A mostly helical surface of Immunity protein 53 from Bradyrhizobium, with a little adjoining loop, was the area covered by the nanobody in this exercise. Every structure was modelled, and every verdict on binding came from computation rather than experiment.

The target sequence was: MGYADADPPYKLQDVGDVLERLERWYAAQCNGDWEHTYGITIETLDNPGWNFKVELRDTYLSGRTFEEVAEPQSSDHRKFFHCRVKDDVFAGACPPDRLGEVISIFLRGAETRSAEQIEKLAR

The starting nanobody was: QVQLVESGGRLVQTGGSLRLSCAASGDILKILIVGWFRQAPGKEREFVAAIGGFVGSRYYADSVAGRFTISRDNAKNTVALQMNSLKPEDTAIYYCAADTGPSGDRFFPYWGQGTQVTVSS

A model of the two together, with the target as the first chain:
């Protein structure tokens, strides 16, 4: 019951377009330096599917762990889904119709702060 | 730079309801989280509620959970705090605050000037 009254993880009823929210995060990182060295990569995969990467170095997210999201592996190479942070890179991979879900997982992790941390810093 | 202006504070009776609003202007795309804090006379400032700027995750202090609701209107660049079932101990100056990213030493570098809420017995 603590400090949080958040919606369930994958229900984003009150959020706008996921792309608009990613744009807001990206704009917030732009400081004249970070965006010239690091960034966001979205590319297609041969499975088929998507690879979504965000370089976290020199952002407020550097050194943070996100909860890994992975669906059980399948013998069908077209059925894969995983997100994790490794070496200061958020990396997600997904089938063709699930890119928005990967981006939403990133944005939730990028926004989440523990209730204890918020209360401690605000005192 | 971000400017925040609170509104809506007034005198209400115990058990009543009140809605506070926080209007943001300036570099609003850089806001990561908006929070409400309050300070009663002779007490330290305490956290009330917060809402994230991307996904809209909501956080509440235990003392207000179930009674207060924080919400965000991106079209108006405002954050609202709906306060129900008000008690005399909710009497305080309520402040809106925003954080725009890593600032090293400070969490929530931007603050409004506050709005007074008084809950009578």
């Amino acid at each position: 019951m603590g400090y949080a009254d958040a919606d369930p993880p994958y229900k984003l009823q009150d959020v706008g377009d996921v792309l608009e929210r990613l744009e807001r995060w990206y704009a917030a990182q732009c400081n004249g330096d970070w965006e010239h060295t690091y960034g966001i990569t979205i590319e297609t995969l041969d499975n088929p599917g998507w690879n979504f990467k965000v370089e976290l170095r020199d952002t407020y997210l550097s050194g943070r762990t996100f909860e890994e999201v992975a669906e059980p592996q399948s013998s069908d190479h077209r059925k894969f889904f995983h997100c994790r942070v490794k070496d200061d890179v958020f990396a997600g991979a997904c089938p063709p119709d699930r890119l928005g879900e990967v981006i939403s997982i990133f944005l939730r992790g990028a926004e989440t702060r523990s209730a204890e941390q918020i209360e401690k810093l605000a005192r | 730079q971000v400017q925040l202006v609170e509104s809506g504070g007034r005198l209400v009776q115990t058990g009543g309801s009140l809605r506070l609003s926080c209007a943001a202007s300036g570099d609003i795309l850089k806001i990561l989280i908006v929070g409400w804090f309050r300070q009663a006379p002779g007490k330290e400032r305490e956290f009330v509620a917060a809402i994230g700027g991307f996904v809209g995750s909501r956080y509440y202090a235990d003392s207000v959970a179930g009674r207060f609701t924080i919400s965000r209107d991106n079209a108006k660049n405002t954050v609202a705090l709906q306060m129900n079932s008000l008690k005399p101990e909710d009497t305080a100056i309520y402040y809106c605050a925003a954080d725009t990213g890593p600032s090293g030493d400070r969490f929530f570098p931007y603050w409004g000037q506050g709005t007074q809420v008084t809950v009578s017995s």

Numbering runs sequentially along each chain, not by an antibody scheme. Each mutant was built on the working design, the best so far, and compared with it. Changes are always in the nanobody, and the residues they touch belong to the target.

The starting design could not be placed reliably on the target, so V55 in CDR2 had no known partners when V55D was tried. Predicted binding was reduced. The mutant could not be placed either, leaving no contacts to explain the result.

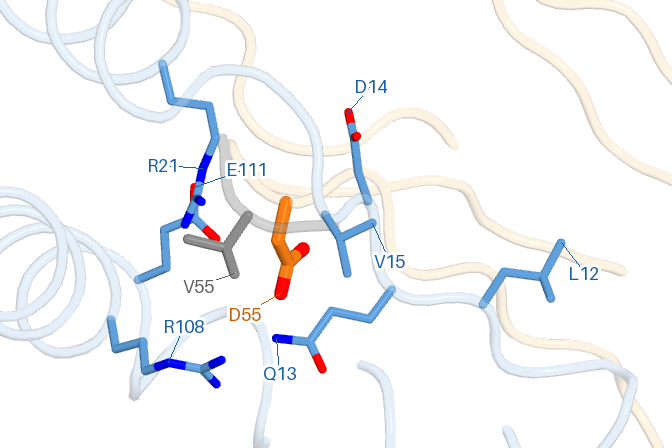
V55D near target R21, R108 and E111, with the old side chain gray, the new one orange and target residues blue. In every panel, a dashed line is a polar contact in that particular model; the text follows the consensus of the predictions, so the two can differ.

F107Y added a hydroxyl to a CDR3 ring whose contacts were equally uncertain. It was predicted to be neutral, and the placement stayed unresolved.

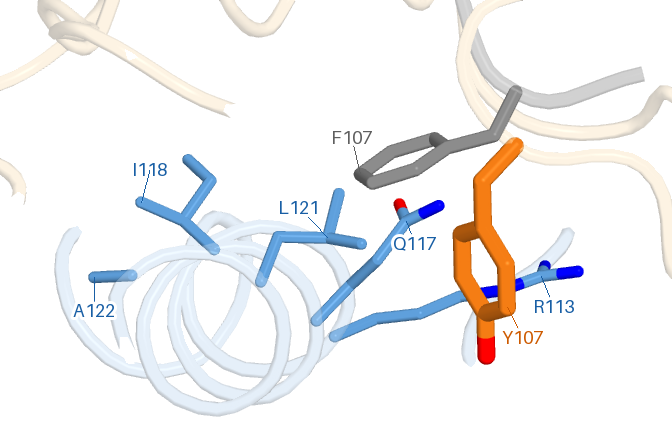
F107Y with target R113, Q117, I118 and L121.

P102R replaced a CDR3 proline, again without known partners. Predicted binding was improved, and this became the working design. The backbone of R102 hydrogen-bonded to target R113. Since the side chain did not make that bond, removing proline's constraint on the loop may have mattered more than adding a charge.

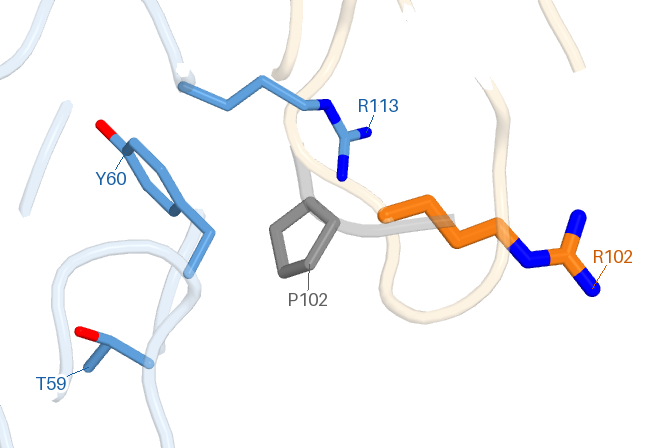
P102R with target T59, Y60 and R113.

G53A/G101M replaced two glycines. In CDR2, G53 had made backbone hydrogen bonds to target R24 and E111, while G101 in CDR3 had grazed Y60 and R113. The pair was predicted to be beneficial and was kept. A53 only brushed its former partners, but M101 rested against A28 and Y60, and the backbones of nanobody T100 and R106 bonded to R113. Methionine plausibly covered nonpolar surface that glycine could not reach, though the two changes were not separated.

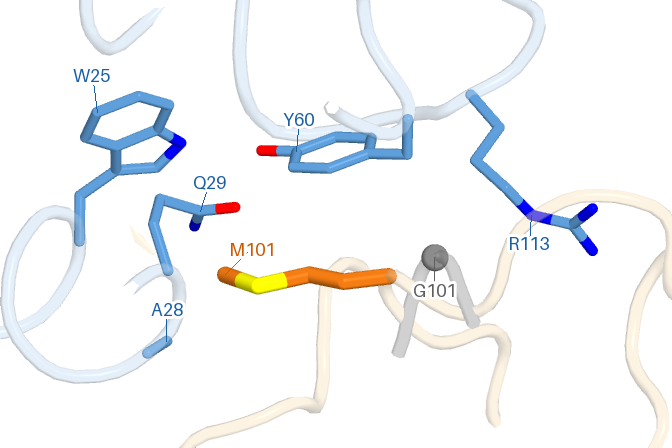
G101M with target W25, A28, Q29, Y60 and R113.

F54L/S57T/R58T altered CDR2. F54 had lain against target W25, L107, A110 and E111, with backbone bonds to R21 and E111. S57 had hydrogen-bonded to E111, and R58 had no lasting partner. Predicted binding was improved, and all three changes were carried forward. The nanobody repositioned, with L54 retaining the backbone bonds and touching W25 and E111. T57 added close contact with E111 to its hydrogen bonds, T58 stayed free, and the CDR1 backbone gained bonds to R24. The set may have seated the loop more snugly around E111.

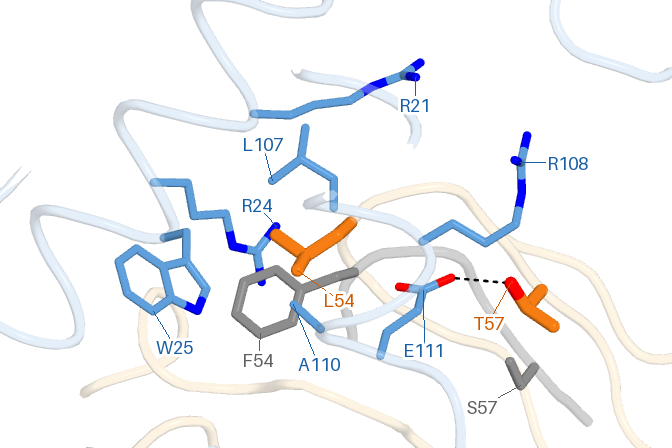
F54L and S57T with target R21, W25, L107 and E111.

L54A/D99S/F108S shortened that leucine, which touched target W25 and E111, and replaced two CDR3 residues: D99, salt-bridged to R113, and F108, which leaned on L121. Predicted binding was sharply reduced. In an altered orientation, A54 kept only its backbone bond to E111, S99 skimmed L121, and S108 had no steady partner. Giving up a charge pair and nonpolar contact together was the likely cost.

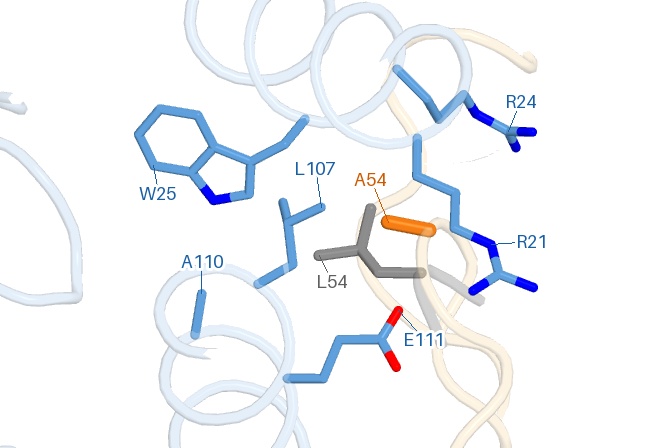
L54A with target R21, W25, L107 and E111.

G52S/S103R changed a CDR2 glycine that just reached target E111 and a CDR3 serine that sat against target T59. This left predicted binding unchanged, so neither was adopted. S52 hydrogen-bonded to E111, and R103 met Y60 and bonded to the backbone of S62. However, the nanobody moved and CDR1 lost its bonds to R24, so gains and losses may have cancelled.

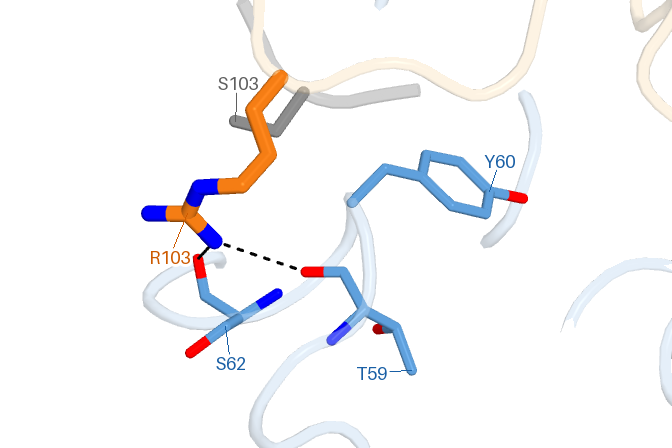
S103R with target T59, Y60 and S62, the old binder overlaid on the new pose.

V55S/F107G acted on two nonpolar side chains. V55 had nestled against target L107, R108 and E111, and nanobody F107 against R113 and L121. The combination was predicted to be deleterious. S55 still touched R108 and hydrogen-bonded to E111 but lost L107, while G107 only grazed Q117. The nanobody shifted, and its G56 and T57 lost backbone bonds to E111. A new polar bond apparently could not replace the lost packing.

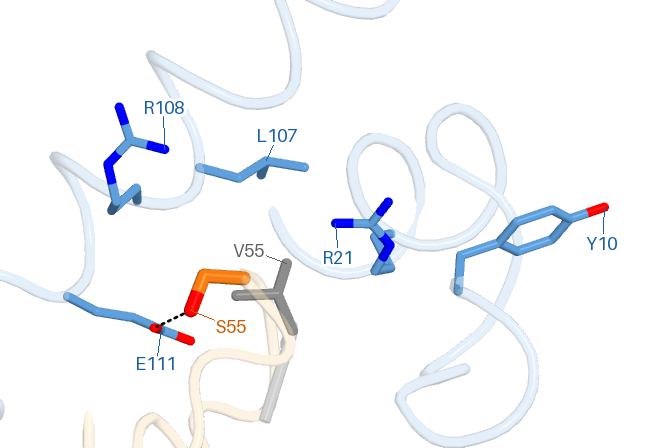
V55S with target R21, L107, R108 and E111.

F107H changed only that CDR3 ring, the one lying against target R113 and L121. It was predicted to be harmless, but brought no gain and was not kept. H107 traded the packing for a hydrogen bond to R113. Together with the earlier tyrosine, this suggested that the position tolerated more polar rings.

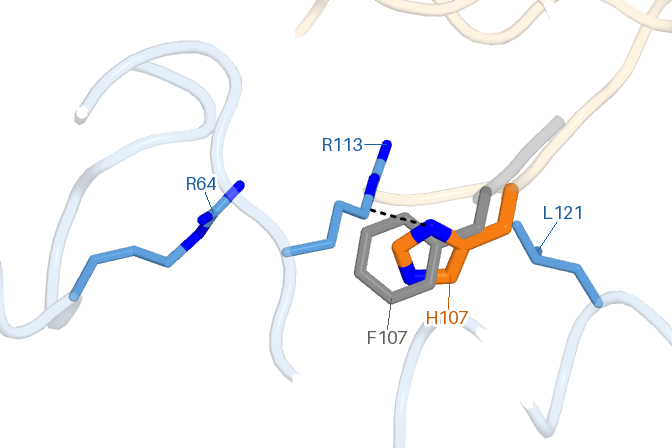
F107H with target R64, R113 and L121.

G56R put a long, positive side chain on a CDR2 glycine whose backbone bonded to target E111. Predicted binding was reduced. R56 came close to the similarly charged R21, and both its own backbone bond to E111 and that of neighboring T57 disappeared. Repulsion, the loss of glycine's flexibility, or both probably disturbed the loop.

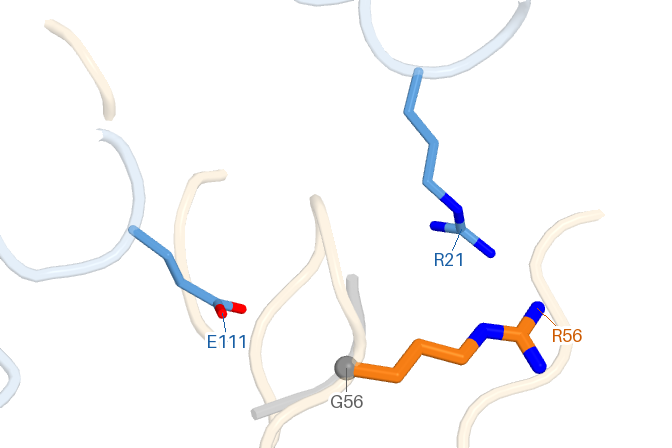
G56R with target R21 and E111.

I33T/G52S/F108Y added a hydroxyl in each CDR. I33 had contacted target R113, G52 had brushed E111, and F108 had rested on L121. The mutant was predicted to be harmful. T33 bonded to S114 and touched I118, and S52 bonded to E111, but Y108 hardly reached L121. Nanobody I31, G56 and T57 also lost backbone bonds, so the new hydrogen bonds seemingly came at the expense of existing ones.

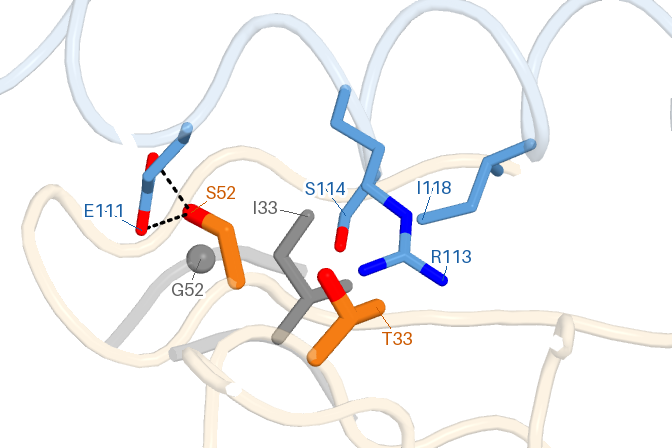
I33T and G52S with target E111, R113, S114 and I118.

R106E reversed the charge of a CDR3 residue that by then had no consistent partner. Predicted binding was unchanged, and the arginine stayed. E106 made only glancing contact with target R113, with no salt bridge, so the position was probably too peripheral for charge to count.

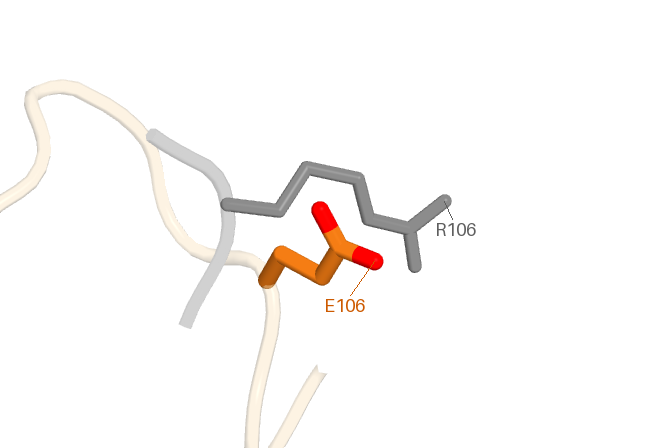
R106E, with no target residue close enough to be drawn.

L32Y/G56K enlarged a CDR1 leucine that touched target Y60 and E111, and again replaced the glycine bonded to E111. The pair was predicted to be strongly deleterious. Y32 kept the leucine's partners and added hydrogen bonds to S114, but K56 lost the backbone bond and lay at the edge of R21. That echoed G56R and made lysine a suspect, although tyrosine may have contributed.

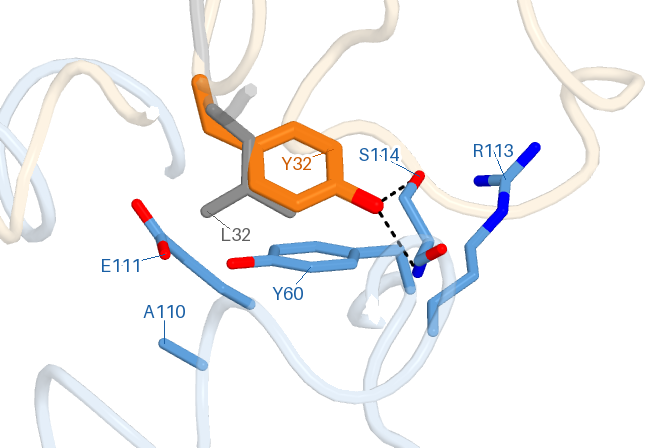
L32Y with target Y60, E111, R113 and S114.

A53G/T57S/M101F undid two earlier changes and put a ring in place of methionine. A53 and T57 had both hydrogen-bonded to target E111, while M101 lay across W25, A28 and Y60 with a backbone bond to Q29. Here predicted binding was greatly reduced. The nanobody resettled, with G53 bonding to R24 and E111 and S57 keeping its hydrogen bonds but not threonine's packing. F101 kept the nonpolar partners but lost Q29. A rigid ring may have fitted less well, though the modest contact differences did not explain so large a drop.

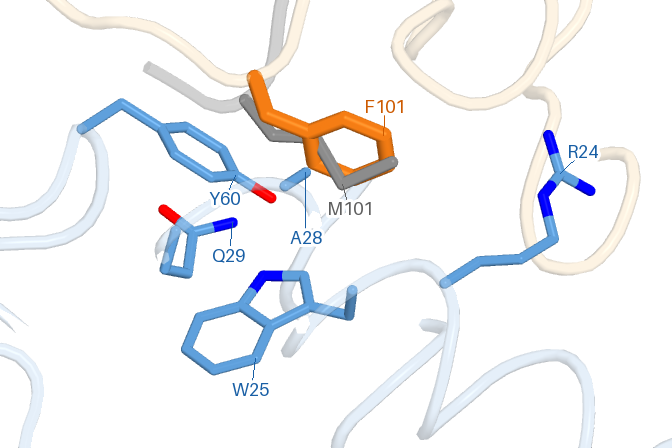
M101F with target W25, A28, Q29 and Y60.

K30S/I31V trimmed two CDR1 residues. K30 had skimmed target A28, and the I31 backbone had bonded to R24. This was predicted to be harmful. Both new residues kept those contacts, and although nanobody S103 lost touch with target T59, the cause remained unclear.

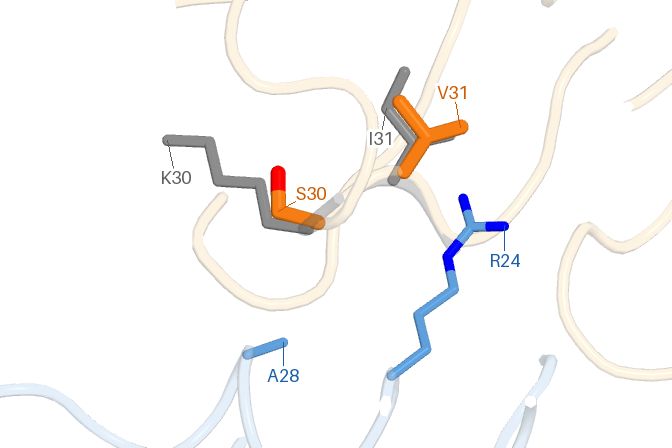
K30S and I31V with target R24 and A28.

G52L/V55F added nonpolar bulk to CDR2, where G52 grazed target E111 and V55 touched L107, R108 and E111. Predicted binding was improved, and the mutant became the working design. L52 pressed against E111 and A115, and F55 spread over R21, L107 and R108. Nanobody L29, I33 and A50 gained contacts with A28, S114 and I118, respectively. The larger side chains probably covered more surface, including the hydrocarbon stems of charged residues, which outweighed losing the G56 backbone bond to E111.

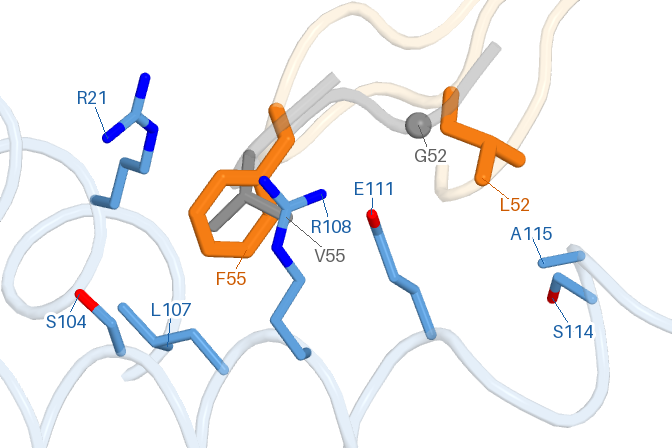
G52L and V55F with target R21, L107, R108, E111 and A115.

L32M/M101S changed two residues that both touched target Y60, with M101 also covering W25 and A28. It was predicted to be deleterious. M32 moved onto W25 and A28, while S101 kept Y60 and made a backbone bond to Q29. Methionine supplied from CDR1 apparently did not substitute for methionine in CDR3, though either change could have been responsible.

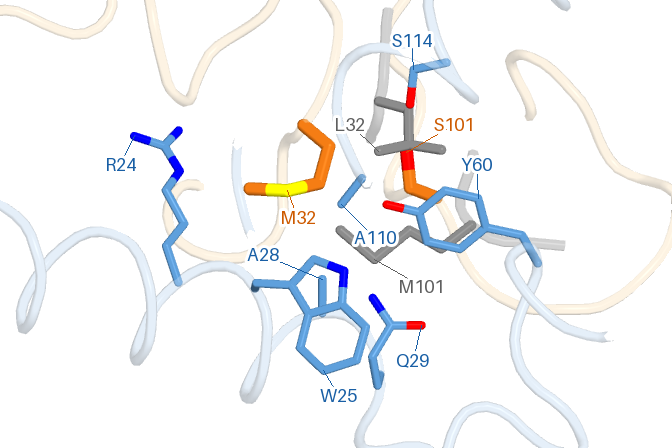
L32M and M101S with target W25, A28, Q29 and Y60.

The best design overall therefore carried G52L/G53A/F54L/V55F/S57T/R58T/G101M/P102R. Its predicted binding was greatly improved over the start, and its interface was modelled with confidence.

Its sequence was: QVQLVESGGRLVQTGGSLRLSCAASGDILKILIVGWFRQAPGKEREFVAAILALFGTTYYADSVAGRFTISRDNAKNTVALQMNSLKPEDTAIYYCAADTMRSGDRFFPYWGQGTQVTVSS

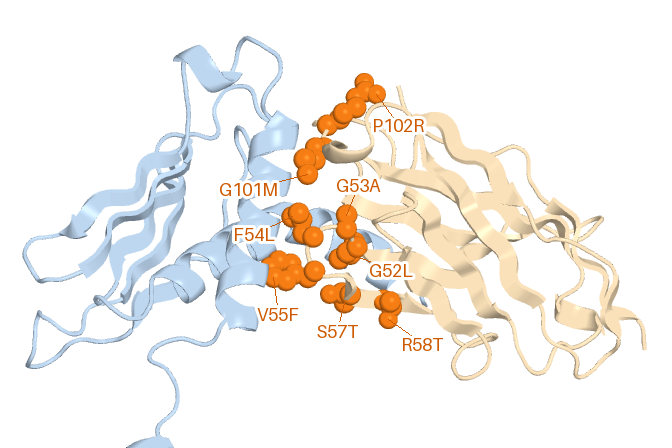
The final complex, with the target pale blue, the nanobody pale orange and side chains that differ from the start as orange spheres.

For this target, the predictions favored broad nonpolar coverage supported by backbone hydrogen bonds. In CDR2, that meant leucine at 52 against target E111 and A115, leucine at 54 with its backbone bonded to R21 and E111, and phenylalanine at 55 over R21, L107 and R108. In CDR3, it meant a flexible methionine at 101 across target W25, A28 and Y60, followed by arginine rather than proline. The target's patch of I118, L121 and A122 was covered by nanobody I33, A50, Y59, F107 and F108 and framework F37 and F47, mostly aromatic side chains. Because most changes came in groups, these preferences were better supported as combinations than singly.

The predictions disfavored a positive side chain at nanobody position 56 near target R21, and aspartate at 55. They also went against mutants that shrank interface residues at 54, 55, 101, 107 or 108 to glycine, alanine or serine. Extra side-chain hydrogen bonds were no dependable route to better predicted binding, especially when existing packing or backbone bonds were lost along the way.